Student: Which surface does this nanobody cover on its target, a bacterial barstar (barnase inhibitor) domain-containing protein?

The target sequence is: MRTIVVDCDTVQTEADFWSAYVTAAEPEGAAYFGRNLDAFWDGLNGGPGWPGECELKLVNTQSLHPLRDGQFVQALRDIASRSTFVKVTLE

The starting nanobody is: EVQLVESGGGLVQPGGSLTLSCAASGFTFSSYIMAWYRQAPGKKRELVAYISSAGRAEYMKSVKGRFTISRDNAKNSVYLQMNSLRAEDTAVYYCAAISFNRFREYWGQGTLVTVSS

Folding the sequences together gives this model.
Amino acid sequence: MRTIVVDCDTVQTEADFWSAYVTAAEPEGAAYFGRNLDAFWDGLNGGPGWPGECELKLVNTQSLHPLRDGQFVQALRDIASRSTFVKVTLE
Amino acid sequence: EVQLVESGGGLVQPGGSLTLSCAASGFTFSSYIMAWYRQAPGKKRELVAYISSAGRAEYMKSVKGRFTISRDNAKNSVYLQMNSLRAEDTAVYYCAAISFNRFREYWGQGTLVTVSS
Repeated sequence: MRTIVVDCDTVQTEADFWSAYVTAAEPEGAAYFGRNLDAFWDGLNGGPGWPGECELKLVNTQSLHPLRDGQFVQALRDIASRSTFVKVTLE
Repeated sequence: EVQLVESGGGLVQPGGSLTLSCAASGFTFSSYIMAWYRQAPGKKRELVAYISSAGRAEYMKSVKGRFTISRDNAKNSVYLQMNSLRAEDTAVYYCAAISFNRFREYWGQGTLVTVSS
């Protein structure tokens, strides 16, 4: 199973995070990927933004804590706990 | 206003079948993962199955091979075909959608399935 690393070190906005994801994963249907949390969850289950079955490692996720007063990173943790086709980890 | 309305529950003999339906409104149904949960008396609500916008489905272990989730985006509806029903499947079944963008879970009122001889 391949591993895709998304480095969040320089992320300052949600748009930065989605760009980092698209760059790292080169997901299917990226042109139609909605670049939001609901689109991400759907993409991890085969919708636009699908990275293929893989391990998706989000690293330096401390950088994400300011987004939505911590709610953005918390949503990513919730998504990770539910994801089955893509193993999502936050470090 | 988001609304999820379940139907199709009832009393059925062990080994029997039922189809549950969920009609959805108030959001762009075709863009959401839809799910069925169930809750037996005195137990935690548990995920039964979910289905992505692309039709990719996942099931809890105890129902895999017996239950099938499907969706009809033109009708804004999600279905649960339940076959080979067992007493342990007795529960209130809930249709659900989760919006991570809004930090909200949307739930129907539930439909009761009773499996008893």

Tutor: It covers a largely helical face, where the target's Leu37, Trp41 and Ile79 lie among charged residues such as Asp38, Asp42 and Arg82. Numbering is sequential along each chain, not an antibody scheme. All structures and binding effects here are computed, with no experimental test. Each variant is compared with the parent sequence, meaning the best design so far.

Student: Judge the Ser31Tyr variant: does binding drop?

Tutor: Yes, it is predicted to drop. Ser31 in CDR1 only grazes the target's Asp42, and with tyrosine the nanobody cannot be placed reliably. So faint a contact does not explain the loss.

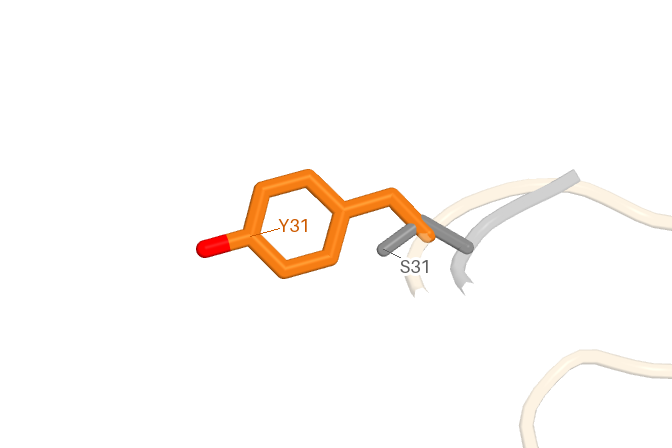
Ser31Tyr, with no target residue near enough to draw; close-ups show the old side chain in gray, the new in orange and target residues in blue. In every panel, a dashed line is a polar contact in that particular model; the description keeps to bonds found in a majority of the models.

Student: How does Asn101Pro bind compared with the parent sequence?

Tutor: Far more weakly, in the prediction. Asn101 in CDR3 hydrogen-bonds to the target's Asn36, Leu37, Asp38 and Arg68, partly through its own backbone. Proline lacks both a backbone NH and a polar side chain, which may be why no convincing complex emerges.

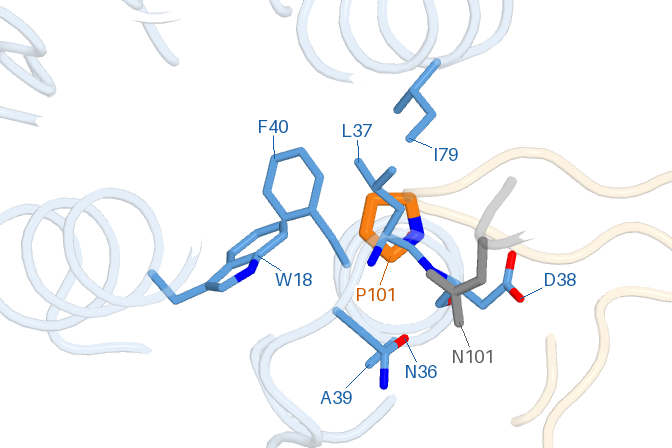
Asn101Pro, laid onto the earlier pose, near the target's Asn36, Leu37 and Asp38.

Student: Should I prioritize Ile98Gln when choosing binders to make?

Tutor: No, predicted binding falls steeply. Ile98 in CDR3 merely brushes the target's Asp38 and Arg82, yet the variant's placement is uncertain. Perhaps isoleucine supports the loop's shape, though the contacts cannot establish that.

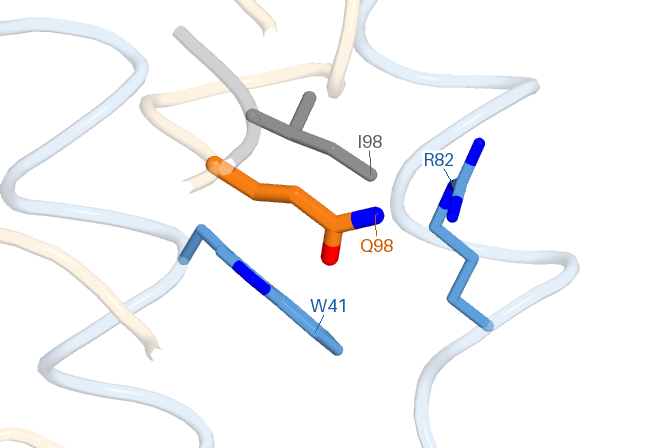
Ile98Gln, laid onto the earlier pose, near the target's Trp41 and Arg82.

Student: Does binding drop with Phe100Pro?

Tutor: Yes, a large drop is expected. Phe100 in CDR3 nestles against the target's Leu37, Trp41, Asp78, Ile79 and Arg82, while its backbone hydrogen-bonds to Asp38. Proline gives no dependable pose, plausibly because it removes the aromatic ring and constrains the backbone.

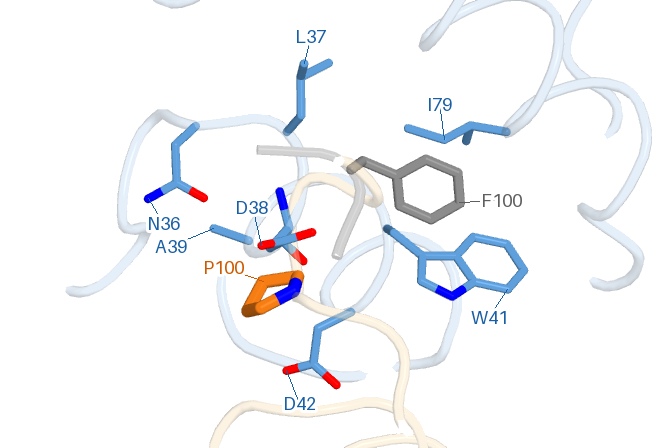
Phe100Pro, laid onto the earlier pose, near the target's Leu37, Asp38, Trp41 and Ile79.

Student: Describe how Tyr50Asn compares with the parent sequence.

Tutor: It is predicted to bind more weakly. Tyr50 in CDR2 rests against the target's Trp41 and hydrogen-bonds to Asn45 and Thr84. Asparagine is probably too small to do both jobs, and the variant's binding mode is unresolved.

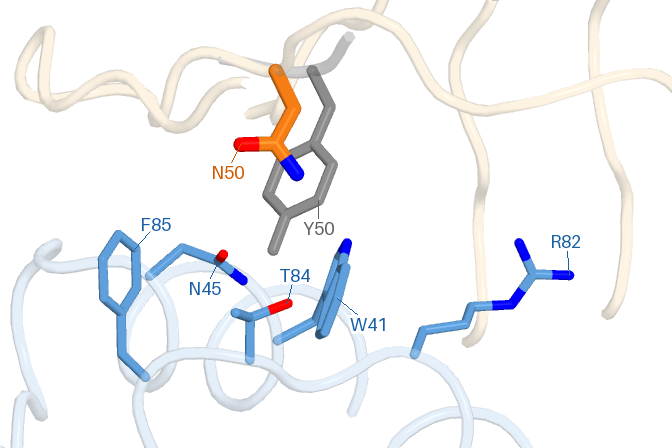
Tyr50Asn beside the target's Trp41, Asn45 and Thr84.

Student: Should I prioritize Phe100Thr?

Tutor: No, computed binding falls sharply. No reliable complex emerges, and small, branched threonine presumably cannot span the target's Leu37, Trp41 and Ile79 as the ring does.

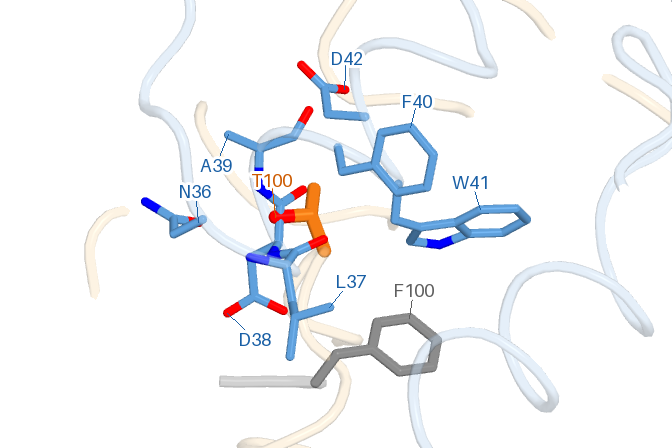
Phe100Thr, laid onto the earlier pose, near the target's Leu37, Asp38 and Trp41.

Student: Judge Asn101Asp: does binding drop?

Tutor: No, it is predicted to climb. Aspartate, nearly the same shape as asparagine, keeps the hydrogen bonds to the backbone of the target's Leu37 and Asp38 and adds a salt bridge to Arg68. That seems to outweigh losing the hydrogen bond to Asn36 and placing a like charge near Asp38. This variant becomes the parent sequence.

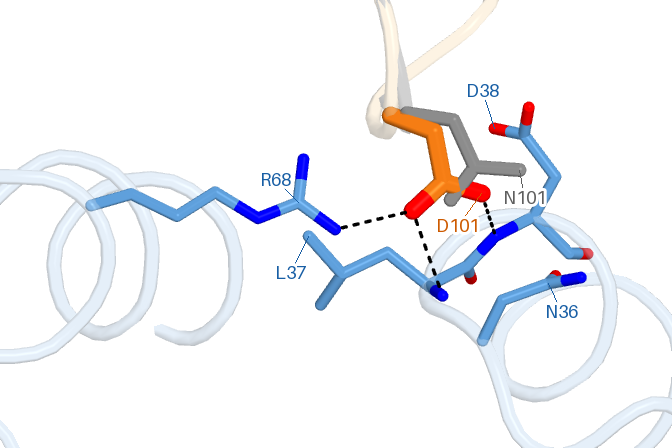
Asn101Asp among the target's Asn36, Leu37, Asp38 and Arg68.

Student: How does Phe100Leu compare with this new parent sequence?

Tutor: Its modelled binding is far weaker. The phenylalanine lies against the target's Trp41, Asp78, Ile79 and Arg82, whereas leucine leaves the pose in doubt. Hydrophobicity alone appears insufficient, so the ring's size and flatness probably matter.

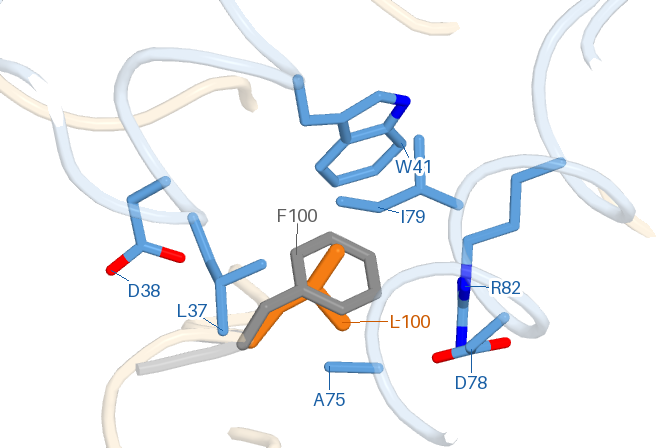
Phe100Leu facing the target's Trp41, Asp78, Ile79 and Arg82.

Student: Is Phe100Gln one to prioritize?

Tutor: No, expected binding falls a long way. Glutamine puts a flexible polar group where the ring meets the target's Trp41 and Ile79, likely a poor match, and no trustworthy arrangement results.

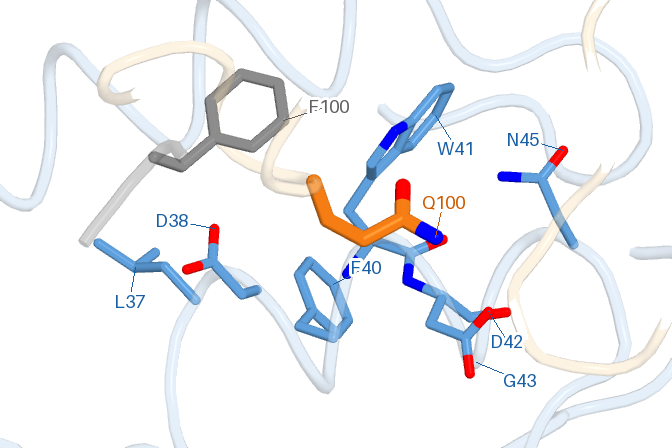
Phe100Gln, laid onto the earlier pose, near the target's Leu37, Asp38 and Trp41.

Student: Does Tyr50Leu lower binding?

Tutor: Yes, predicted binding drops. Tyrosine touches the target's Trp41 and hydrogen-bonds to Asn45 and Thr84, while leucine makes no lasting contact. Its shorter reach and missing hydroxyl could both contribute.

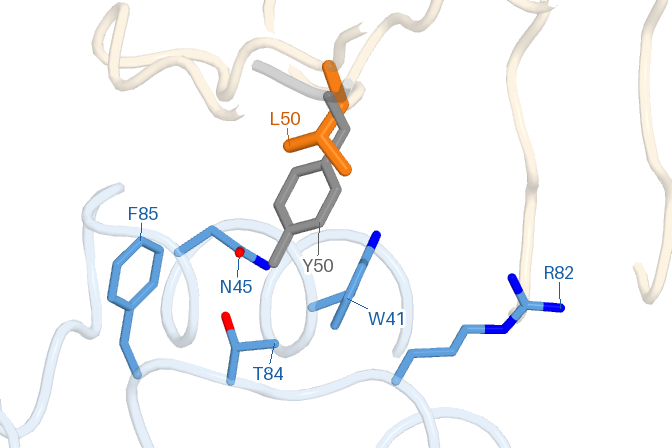
Tyr50Leu with the target's Trp41, Asn45 and Thr84.

Student: Describe how Phe103Asn binds.

Tutor: About as the parent sequence does, by prediction. Phe103 in CDR3 leans on the target's Gln71, which asparagine scarcely reaches, and the binder's Tyr50 loses its hydrogen bond to the target's Thr84. Neither contact seems decisive, and the mutation is not kept.

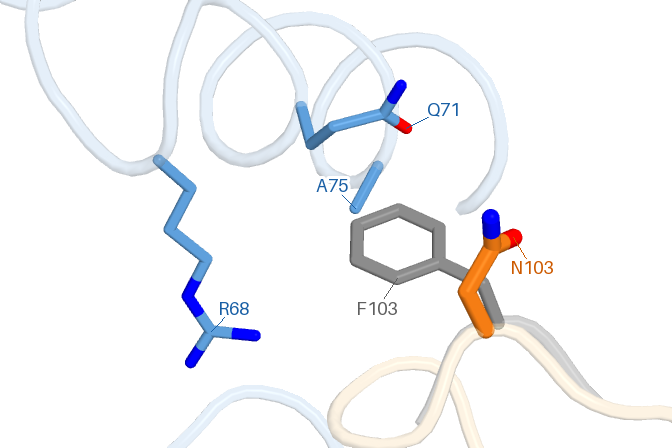
Phe103Asn near the target's Arg68, Gln71 and Ala75.

Student: Should I prioritize Ser53Lys?

Tutor: Yes, predicted binding rises greatly. Ser53 in CDR2 hydrogen-bonds to the target's Asp42, while lysine lies against Asp38 and forms a salt bridge with it. The pose also shifts. The binder's Ile33 moves from the target's Asp42 and Asn45 to Asp38, its Tyr50 trades a hydrogen bond with Asn45 for one with Asp42, and its Tyr37 regains a bond to Arg82 seen in the starting design. A positive charge plausibly suits this acidic patch, though the rearrangement may contribute too. The mutation joins Asn101Asp in the parent sequence.

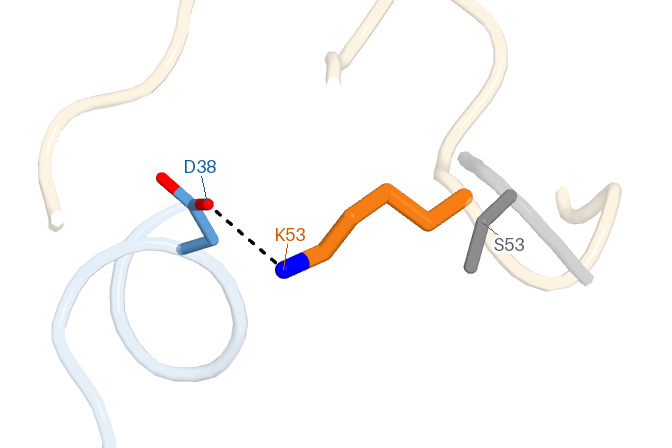
Ser53Lys by the target's Asp38, with the old binder laid onto the new pose.

Student: Judge Glu58Asn: does binding drop?

Tutor: No, it holds roughly steady in the model. Glu58 in CDR2 now only skims the target's Asn45. Asparagine hydrogen-bonds to that residue's backbone, but perhaps merely replaces a bond to water. Glutamate stays.

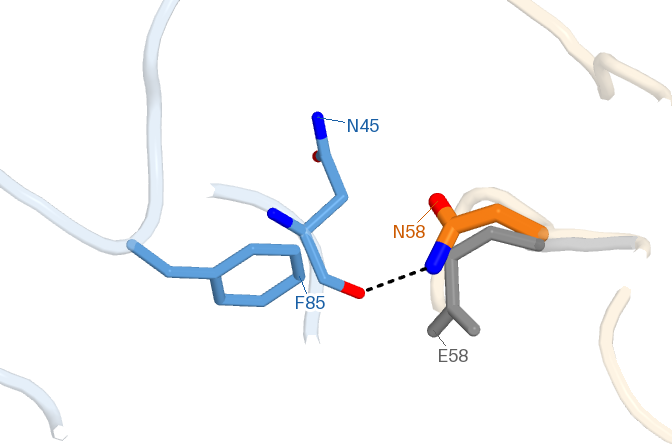
Glu58Asn beside the target's Asn45 and Phe85.

Student: How does Ser99Ile compare with the parent sequence?

Tutor: It is expected to bind far more weakly. Ser99 in CDR3 hydrogen-bonds to the target's Asp38, which isoleucine hardly touches. The binder's Lys53 also loses its salt bridge to Asp38, and its Asp101 stops resting against the target's Asn36. A bulky nonpolar group seems to disrupt the whole polar cluster.

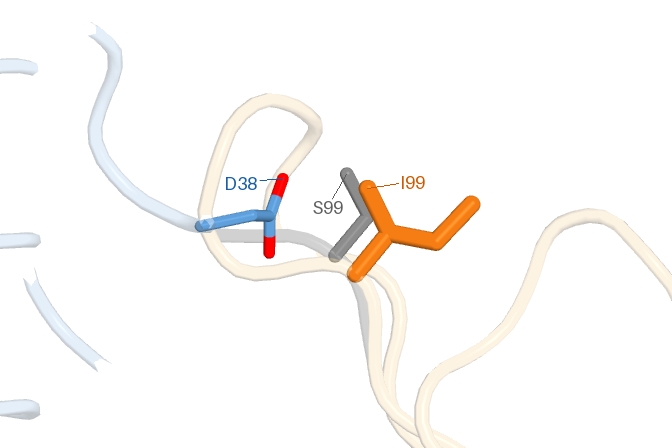
Ser99Ile next to the target's Asp38.

Student: Does Arg104Lys deserve priority?

Tutor: There is no particular reason, as predicted binding is about unchanged. Neither side chain at this CDR3 position contacts the target consistently, and the charge is conserved. Arginine stays.

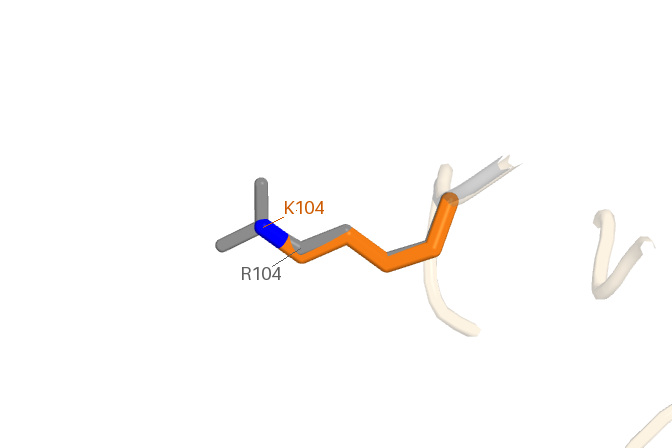
Arg104Lys, with no target residue close enough to draw.

Student: Does binding drop with Glu105Asp?

Tutor: Yes, computed binding drops. Glu105 in CDR3 forms a salt bridge with the target's Arg82. Aspartate keeps it and even avoids the like charge of the target's Asp78, but the binder's framework Tyr37 loses its hydrogen bond to Arg82. The longer glutamate may hold that arginine where both partners can reach it.

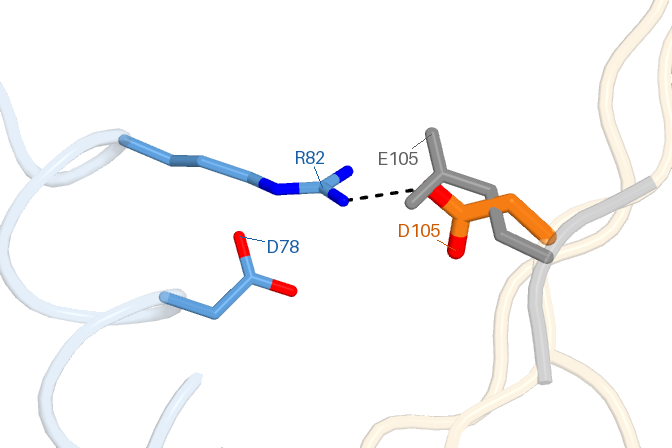
Glu105Asp with the target's Asp78 and Arg82.

Student: Describe how Tyr50Asn binds when made in the current parent sequence.

Tutor: Again more weakly, according to the prediction. Tyrosine now lies against the target's Trp41, Asp42 and Asn45 and hydrogen-bonds to Asp42, whereas asparagine offers only a hydrogen bond to Trp41. The binder's Arg56 also stops pressing against Asp42. New contacts from its Glu58 to the target's Asn45 and Phe85 apparently do not compensate.

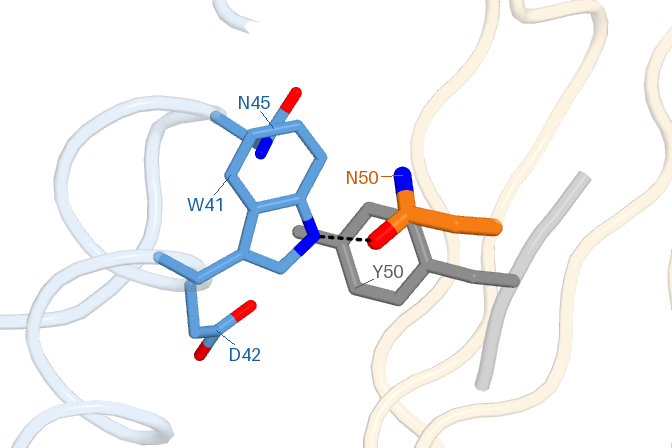
Tyr50Asn beside the target's Trp41, Asp42 and Asn45.

Student: Should I prioritize Tyr50Arg?

Tutor: No, predicted binding falls steeply. Arginine still meets the target's Trp41 and hydrogen-bonds to the backbone of Arg82, but gives up tyrosine's contacts with Asp42 and Asn45. The binder's Lys53 switches its salt bridge from Asp38 to Asp42, and its Ile33 leaves Asp38 for Asn45. Loosening the hold on Asp38 may add to the cost of losing the ring.

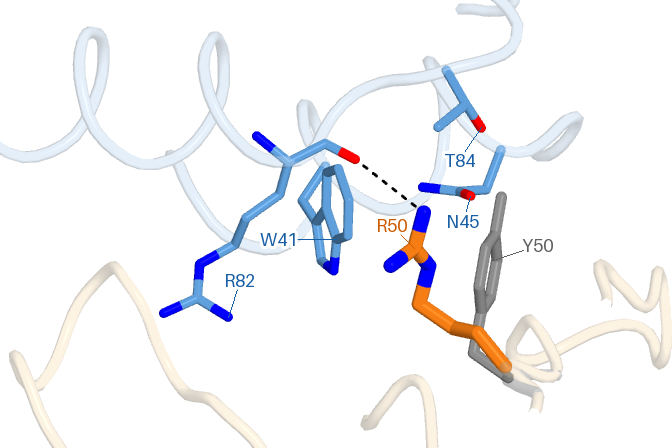
Tyr50Arg near the target's Trp41, Asn45 and Arg82, with the old binder laid onto the new pose.

Student: Which design is best overall?

Tutor: The one carrying Asn101Asp and Ser53Lys, which has a confidently modelled interface and is predicted to bind far better than the starting nanobody.

Its sequence is: EVQLVESGGGLVQPGGSLTLSCAASGFTFSSYIMAWYRQAPGKKRELVAYISKAGRAEYMKSVKGRFTISRDNAKNSVYLQMNSLRAEDTAVYYCAAISFDRFREYWGQGTLVTVSS

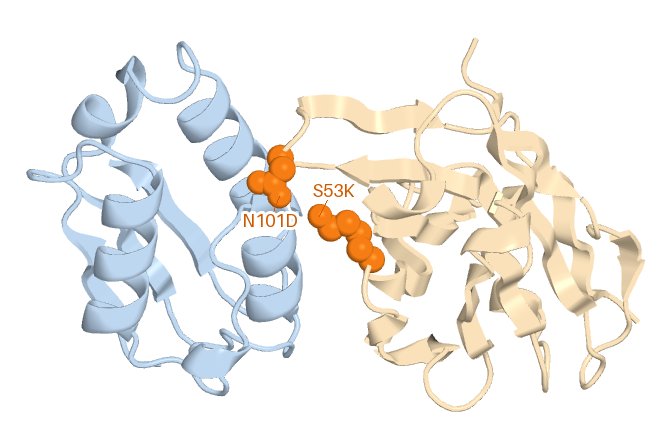
The whole final complex, with the target pale blue, the binder pale orange and the Ser53Lys and Asn101Asp side chains as orange spheres.

Student: What does this target want from a binder?

Tutor: The predictions favor aromatic rings against the target's Trp41. The binder's Phe100 also covers the target's Leu37 and Ile79, while its Tyr50 adds a hydrogen bond to Asp42. Every replacement tried at either position fares worse.

Around the target's Asp38, they favor a positive Lys53, a small hydrogen-bonding Ser99, and Asp101 bonded to the target's backbone. The salt bridge from Asp101 to the target's Arg68 is absent from the final model, so the backbone bonds look like the steadier feature. The target's Arg82 appears best served by the binder's Glu105 and Tyr37 together.

Binder positions 58, 103 and 104 tolerate the mutations tried, without gain. The predictions argue against tyrosine at 31, glutamine at 98, nonpolar bulk at 99, proline at 101, a shorter acid at 105, and giving up the ring at either 50 or 100.